# Side-chain swaps at the interface of a nanobody and dynein light chain

The starting design was a 120-residue nanobody modelled against a eukaryotic dynein light chain. It sat across a helical surface and the neighbouring loops, engaging them through its three complementarity-determining regions (CDRs) and part of its framework. All structures and binding outcomes described here were predicted computationally, not measured.

Target sequence: MSKHHEFNINADMTKEMQEEARNLVIQAFETESLENGVASFVKREFQKKYKGIWHCVVGKNFGSFVTHEMKGYIYMTWGPLSILLWKTVT

Starting nanobody sequence: QVQLQESGGGLVQPGGSLRLSCAASGFTFSKVLMYWVRQAPEKGLEWVSTIRKSGITKYYKDSVKGRFTVSRDNAKNTLYLQMNSLKPEDAAQYYCATYLREGDDYDAYRGQGTQVTVSS

Predicted complex (target, then binder):
Amino acid sequence: MSKHHEFNINADMTKEMQEEARNLVIQAFETESLENGVASFVKREFQKKYKGIWHCVVGKNFGSFVTHEMKGYIYMTWGPLSILLWKTVT
Amino acid sequence: QVQLQESGGGLVQPGGSLRLSCAASGFTFSKVLMYWVRQAPEKGLEWVSTIRKSGITKYYKDSVKGRFTVSRDNAKNTLYLQMNSLKPEDAAQYYCATYLREGDDYDAYRGQGTQVTVSS
């Protein structure tokens, strides 16, 4: 039985990084933030911890296509939210 | 000790209504989001609805919008799900759940569930 049974994840990212991304999304969502506030929080905290330049999009239904660094991509769905977080190629 | 106890399930006919309750203890209920998931036989868990800590912001799976209403009473540590216009596809074991911080991580907690059966 999954500990995070609501999350569906497609990632090029270590398991530790995936768990941190999930934790930050939960934390951000609990603060009653708007979706762009959730995205801002997740991007800032992830960028503090893992170095590099990261970007985050949060919404309900969107298409996306991004170029990302190796081991620097996660797309997840969680309840009402879709979350894309990726490390930009420099 | 974290406890979540669902109640209010039962047998109803299509179009009928049920009100589920979830009594919570062992954590500060008013500071966390709460949600409902359900599981039909031989299927995975399915998210149904989420309500944020203040009770103002609510989210629903598309297939239940307009029929289900989630609410909470933070003074009574109780979560509710009002289910109207029930359909056979709504039959499932319903669980209330939350995420609680355990050190640096969040873990999901849920109760034993309450059964909703919809048959004519």
């Amino acid at each position: 039985m999954s500990k995070h049974h609501e999350f569906n994840i497609n990632a090029d990212m270590t398991k530790e990084m995936q768990e941190e991304a999930r934790n930050l999304v939960i934390q951000a969502f609990e603060t009653e933030s708007l979706e762009n506030g959730v995205a801002s929080f997740v991007k800032r905290e992830f960028q503090k911890k893992y170095k590099g330049i990261w970007h985050c999009v949060v919404g309900k239904n969107f298409g996306s296509f991004v170029t990302h660094e190796m081991k620097g991509y996660i797309y997840m769905t969680w309840g009402p939210l879709s979350i894309l977080l990726w490390k930009t190629v420099t | 000790q974290v406890q979540l106890q669902e109640s209010g399930g039962g047998l109803v006919q299509p179009g009928g209504s049920l009100r589920l309750s979830c009594a919570a203890s062992g954590f500060t209920f008013s500071k966390v989001l709460m949600y409902w998931v359900r599981q039909a036989p031989e299927k995975g868990l399915e998210w149904v609805s989420t309500i944020r800590k203040s009770g103002i912001t609510k989210y629903y799976k598309d297939s239940v919008k307009g029929r289900f209403t989630v609410s909470r009473d933070n003074a009574k540590n109780t979560l509710y799900l009002q289910m109207n216009s029930l359909k056979p596809e709504d039959a499932a074991q319903y669980y209330c759940a939350t995420y609680l911080r355990e050190g640096d991580d969040y873990d999901a907690y849920r109760g034993q569930g309450t059964q909703v059966t919809v048959s004519s």

Residues are numbered sequentially along each chain, not by an antibody scheme. The nanobody's L33, Y99 and Y106 covered a patch formed by target I26, F29 and W78 and their polar neighbours. CDR2 gathered around target F29, while framework W47 rested against target G79 and P80.

## Trial 1: R52→H

In CDR2, R52 lay against target F29 and S33 and hydrogen-bonded to the backbone of target E32 and S33. Histidine scored about level with the start and was not kept. It retained only the F29 contact, suggesting that the backbone bonds were dispensable here.

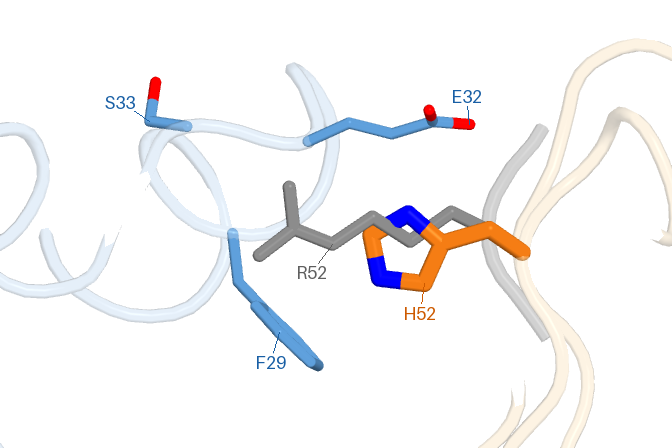
R52→H beside target F29, E32 and S33, with the old side chain gray, the new one orange and target residues blue. Dashes in these pictures mark polar contacts in a single prediction; a bond that most other predictions lack is treated as absent in the text.

## Trial 2: Y35→A

This swap removed a CDR1 ring that leaned on target E6. The ranking hardly moved, and tyrosine stayed. Alanine made no lasting contact, so the ring's packing probably contributed little.

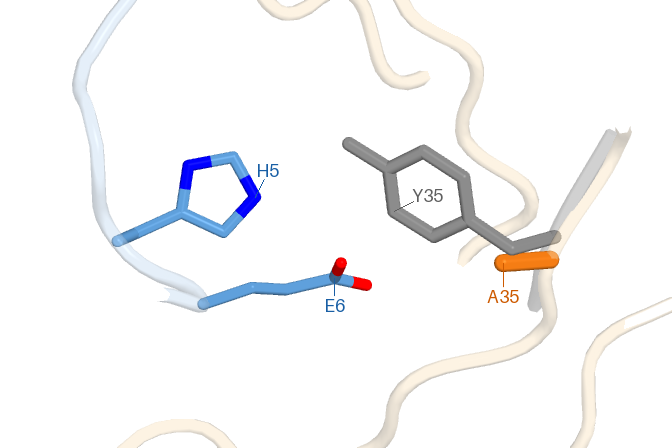
Y35→A with target H5 and E6.

## Trial 3: Y59→S

Y59 of CDR2 rested on target F29 and P80. Serine brought a predicted loss and was discarded. It only grazed P80, and although nanobody Y106 picked up target E30, the small polar side chain seemed a poor substitute for a ring covering nonpolar surface.

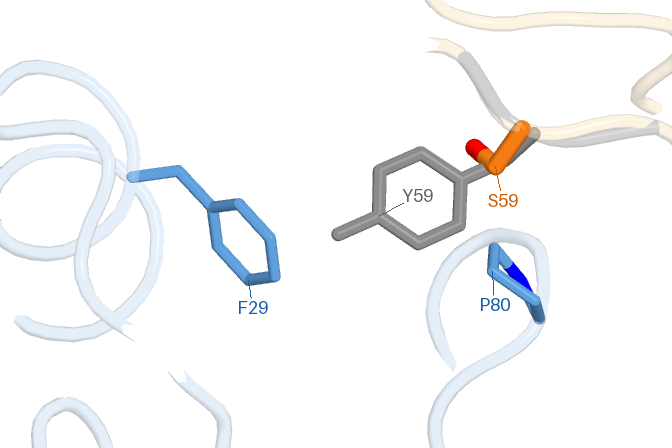
Y59→S with target F29 and P80.

## Trial 4: Y99→K

In CDR3, Y99 contacted target H4, I26 and W78 and hydrogen-bonded to target E6 and W78. The lysine variant ranked far lower than the start and was rejected. It could not be placed reliably on the target, leaving its contacts unknown. A flexible, charged side chain was plausibly ill suited to this largely hydrophobic site.

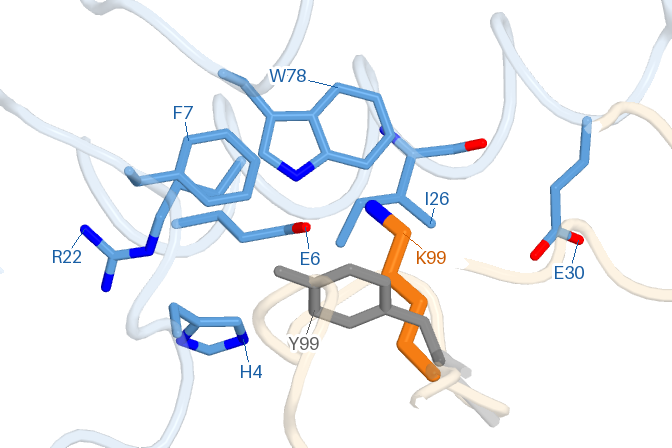
Y99→K laid onto the earlier design's pose, with target H4, E6, F7, R22, I26, E30 and W78.

## Trial 5: R101→Y

R101 of CDR3 only brushed target Q27. Tyrosine left the score essentially unchanged and was not adopted. It found no consistent partner, as might be expected at the rim of the interface.

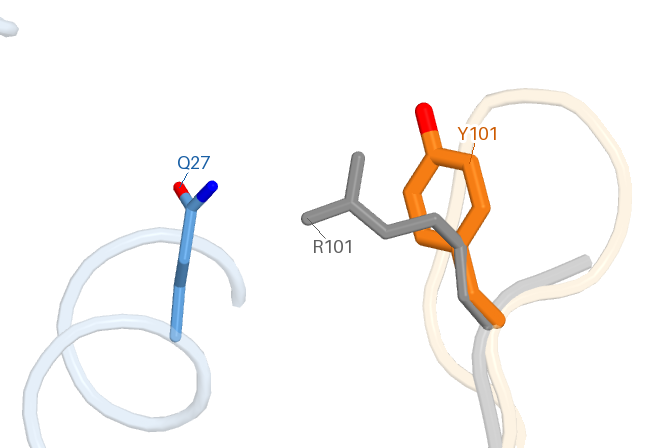
R101→Y with target Q27.

## Trial 6: D104→G

D104 of CDR3 formed a backbone hydrogen bond with target N23. Glycine produced a predicted gain, making this variant the best design so far. G104 scarcely reached N23, but the adjacent nanobody D105 now packed against it. Glycine may have let the loop settle more comfortably, or removed an unhelpful negative charge.

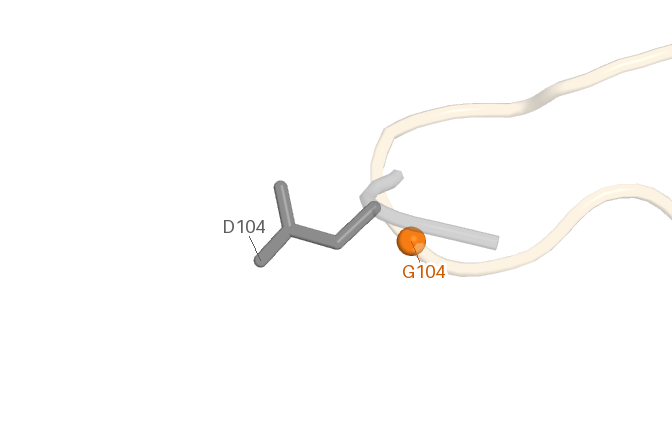
D104→G, with no target residue near enough to be drawn.

## Trial 7: L33→A

L33 of CDR1 sat against target F29, E30 and W78. Alanine ranked alongside the best design so far and was not retained. It traded that packing for a backbone hydrogen bond to E30, while nanobody Y35 shifted from target E6 to F29 and W78, perhaps compensating for the missing leucine.

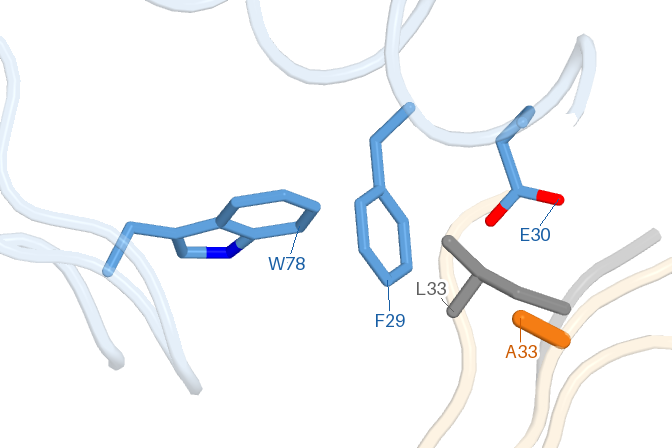
L33→A with target F29, E30 and W78.

## Trial 8: R52→V + Y99→L

R52 now hydrogen-bonded to the backbone of target F29, E32 and S33, while Y99 held its original contacts with target H4, E6, I26 and W78. The pair scored below the best design so far and was dropped.

Valine only skimmed F29, and leucine kept I26 and W78 without the hydrogen bonds. Nanobody D105 and Y106 lost their bonds to target N23, although G104 gained one and D105 formed a salt bridge with target R22. Lost polar anchoring was a possible cause, but neither swap could be blamed individually.

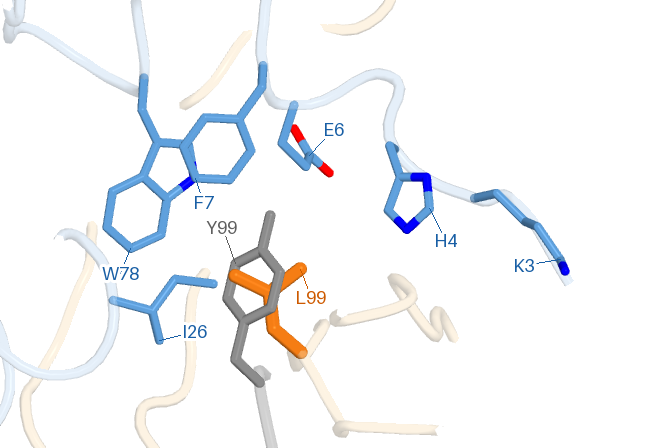
Y99→L with target K3, H4, E6, F7, I26 and W78.

## Trial 9: D107→E

D107 of CDR3 packed against target K3 and formed a salt bridge with it. Glutamate gave neither a predicted gain nor a loss, so aspartate remained. The longer acid preserved both interactions, which probably explained the tie, though nanobody R52 lost its bond to target S33.

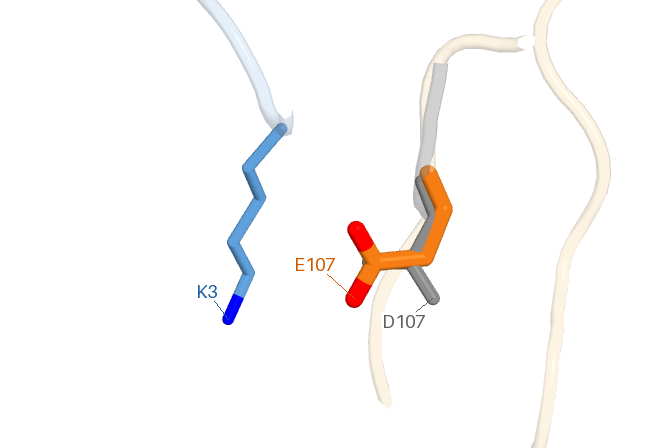
D107→E with target K3.

## Trial 10: Y106→L

Y106 of CDR3 lay along target N23, I26 and Q27, with backbone hydrogen bonds to target H4 and N23. Leucine was inferior by the score and was set aside. It touched only I26, and packing also lapsed between nanobody L33 and target W78 and between nanobody D105 and target N23. The broad ring apparently helped seat CDR3 on the helix.

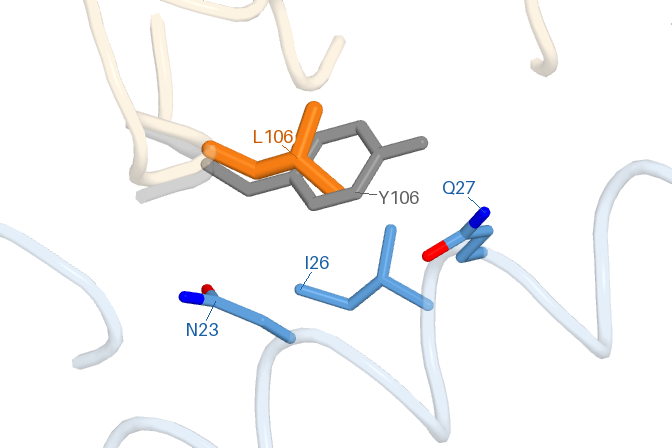
Y106→L with target N23, I26 and Q27.

## Trial 11: V32→Y

V32 of CDR1 made marginal contact with target E30. Tyrosine ranked about the same and was not carried forward. Its own contact remained marginal, so the added bulk seemed to offer nothing. Nanobody L33, R52 and Y99 each gave up some contact without evident cost.

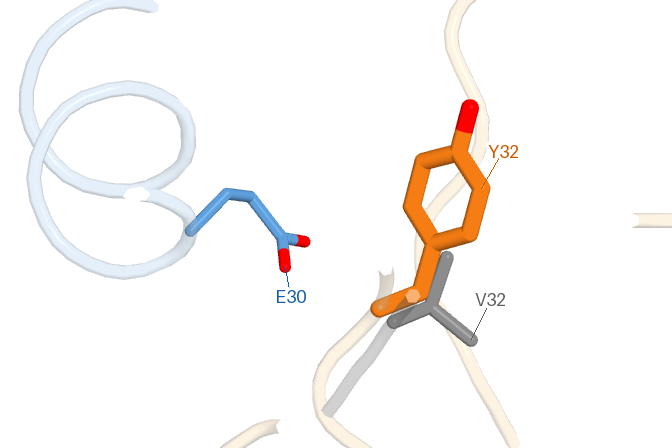
V32→Y with target E30.

## Trial 12: K31→N

K31, also in CDR1, only just reached target E30. The score was indifferent to asparagine, and lysine stayed. The contact was equally faint afterwards, implying that the positive charge had done little.

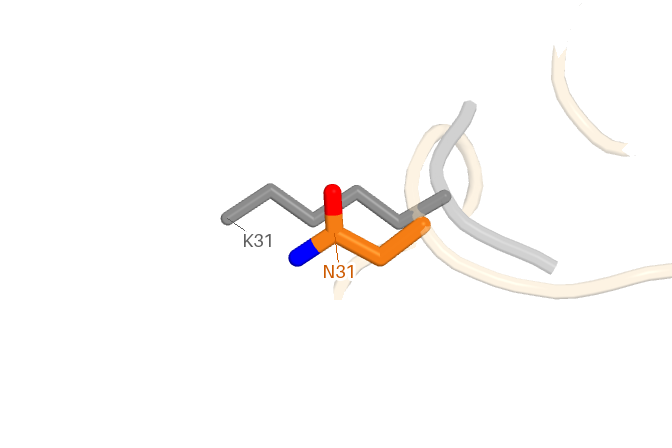
K31→N, with no target residue within drawing distance.

## Trial 13: L33→F

Nanobody L33 still occupied the patch formed by target F29, E30 and W78. Phenylalanine ranked higher and joined G104 in the best design so far. It kept those contacts, extended to target I26 and added a backbone hydrogen bond to E30. Fuller coverage of the hydrophobic patch likely outweighed the bonds lost from nanobody R52 to target S33 and from nanobody Y106 to target H4.

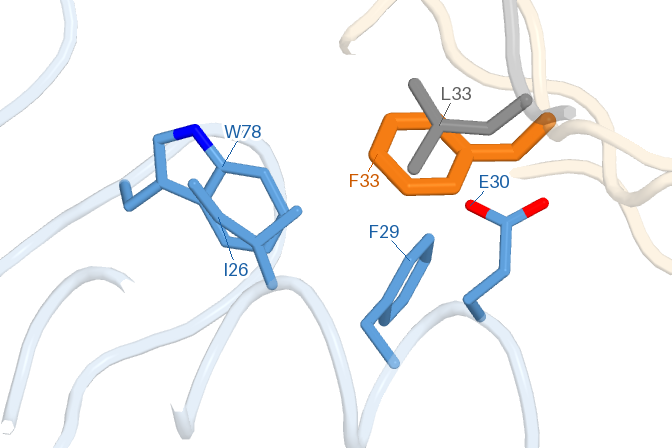
L33→F with target I26, F29, E30 and W78.

## Trial 14: K53→R + D107→Q

K53 of CDR2 grazed target E30, and D107 of CDR3 was salt-bridged to target K3. Together the swaps made no appreciable difference to the ranking, and neither was kept. Arginine stayed peripheral, while glutamine lay against K3 without the charge pairing, suggesting that this bridge was not essential.

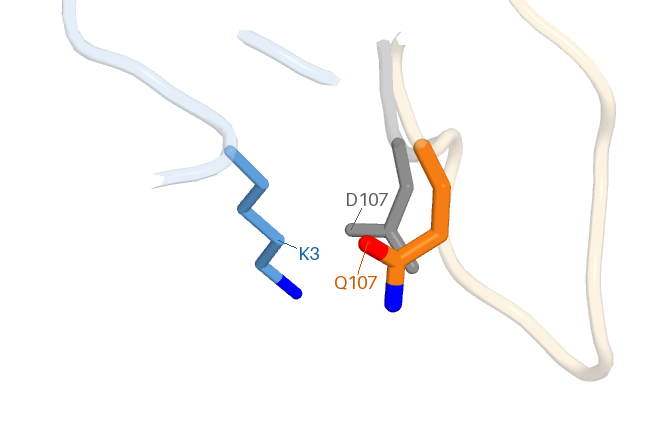
D107→Q with target K3.

## Trial 15: S54→D + D107→E

S54 of CDR2 had no stable partner on the target, whereas D107 still paired with target K3. The variant scored above the best design so far, and both swaps were carried forward. Aspartate made no persistent contact and glutamate hardly met K3, so these contacts did not explain the gain. D107→E had been neutral in an earlier background, but S54→D was never tested alone, and the credit could not be divided.

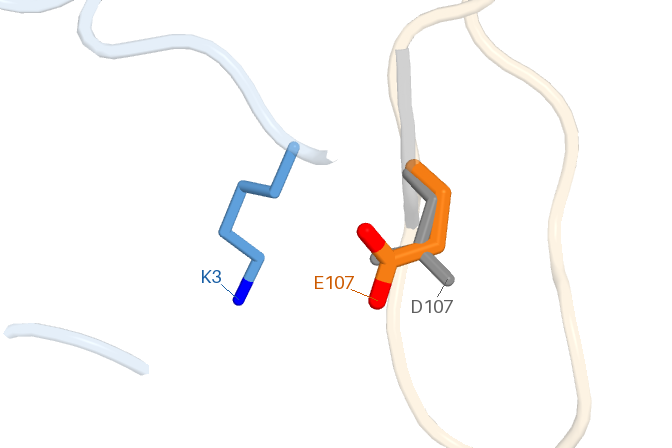
D107→E with target K3.

## Trial 16: Y99→V

Nanobody Y99 now rested on target I26 and W78 and hydrogen-bonded to target E6. A predicted loss followed the change to valine, and tyrosine was retained. Valine reached only I26, and nanobody V32, F33 and R52 also lost contacts. New interactions from nanobody Y106 to target E30 and from nanobody R110 to target E6 did not compensate. Valine presumably lacked both the reach and the hydroxyl that suited this site.

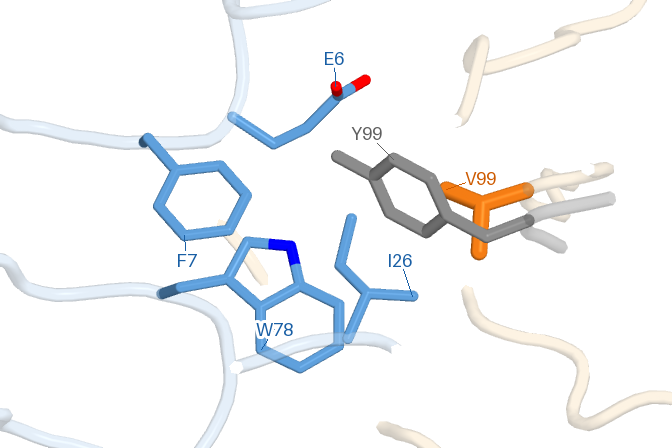
Y99→V with target E6, F7, I26 and W78.

## Trial 17: Y109→S

Y109 of CDR3 made no sustained contact with the target. Serine scored on a par with it and was not taken up. It was equally detached, consistent with a position outside the interface.

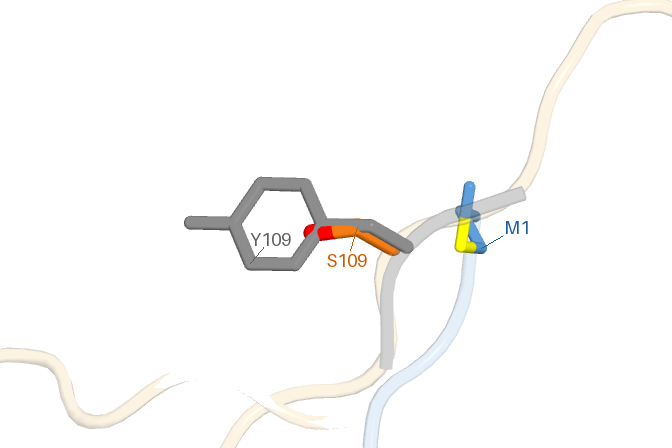
Y109→S with target M1.

## The best design and what the target favors

The best design overall came from trial 15. It carried L33→F + S54→D + D104→G + D107→E, ranked far higher than the start and had a confidently predicted interface.

Final nanobody sequence: QVQLQESGGGLVQPGGSLRLSCAASGFTFSKVFMYWVRQAPEKGLEWVSTIRKDGITKYYKDSVKGRFTVSRDNAKNTLYLQMNSLKPEDAAQYYCATYLREGGDYEAYRGQGTQVTVSS

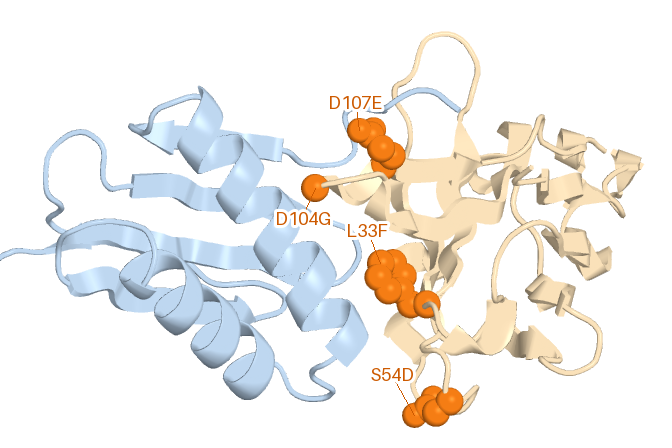
The whole final complex, with the target pale blue, the nanobody pale orange and side chains that differ from the start as orange spheres.

The predictions favored aromatic coverage of the surface around target I26, F29 and W78. On the nanobody, this meant tyrosine at 99 to combine packing with a hydrogen bond to target E6, tyrosine at 106 along the helix, and tyrosine at 59 over target F29 and P80. Phenylalanine was the best residue tried at 33, although alanine was tolerated in place of leucine. Glycine was preferred to aspartate at 104, and D54 with E107 was favored as a pair for unclear reasons.

The swaps tried at nanobody positions 31, 32, 35, 101 and 109 mattered little, as did histidine at 52. The changes to avoid, by these predictions, were smaller or non-aromatic replacements for the tyrosines at 59, 99 and 106, above all lysine at 99.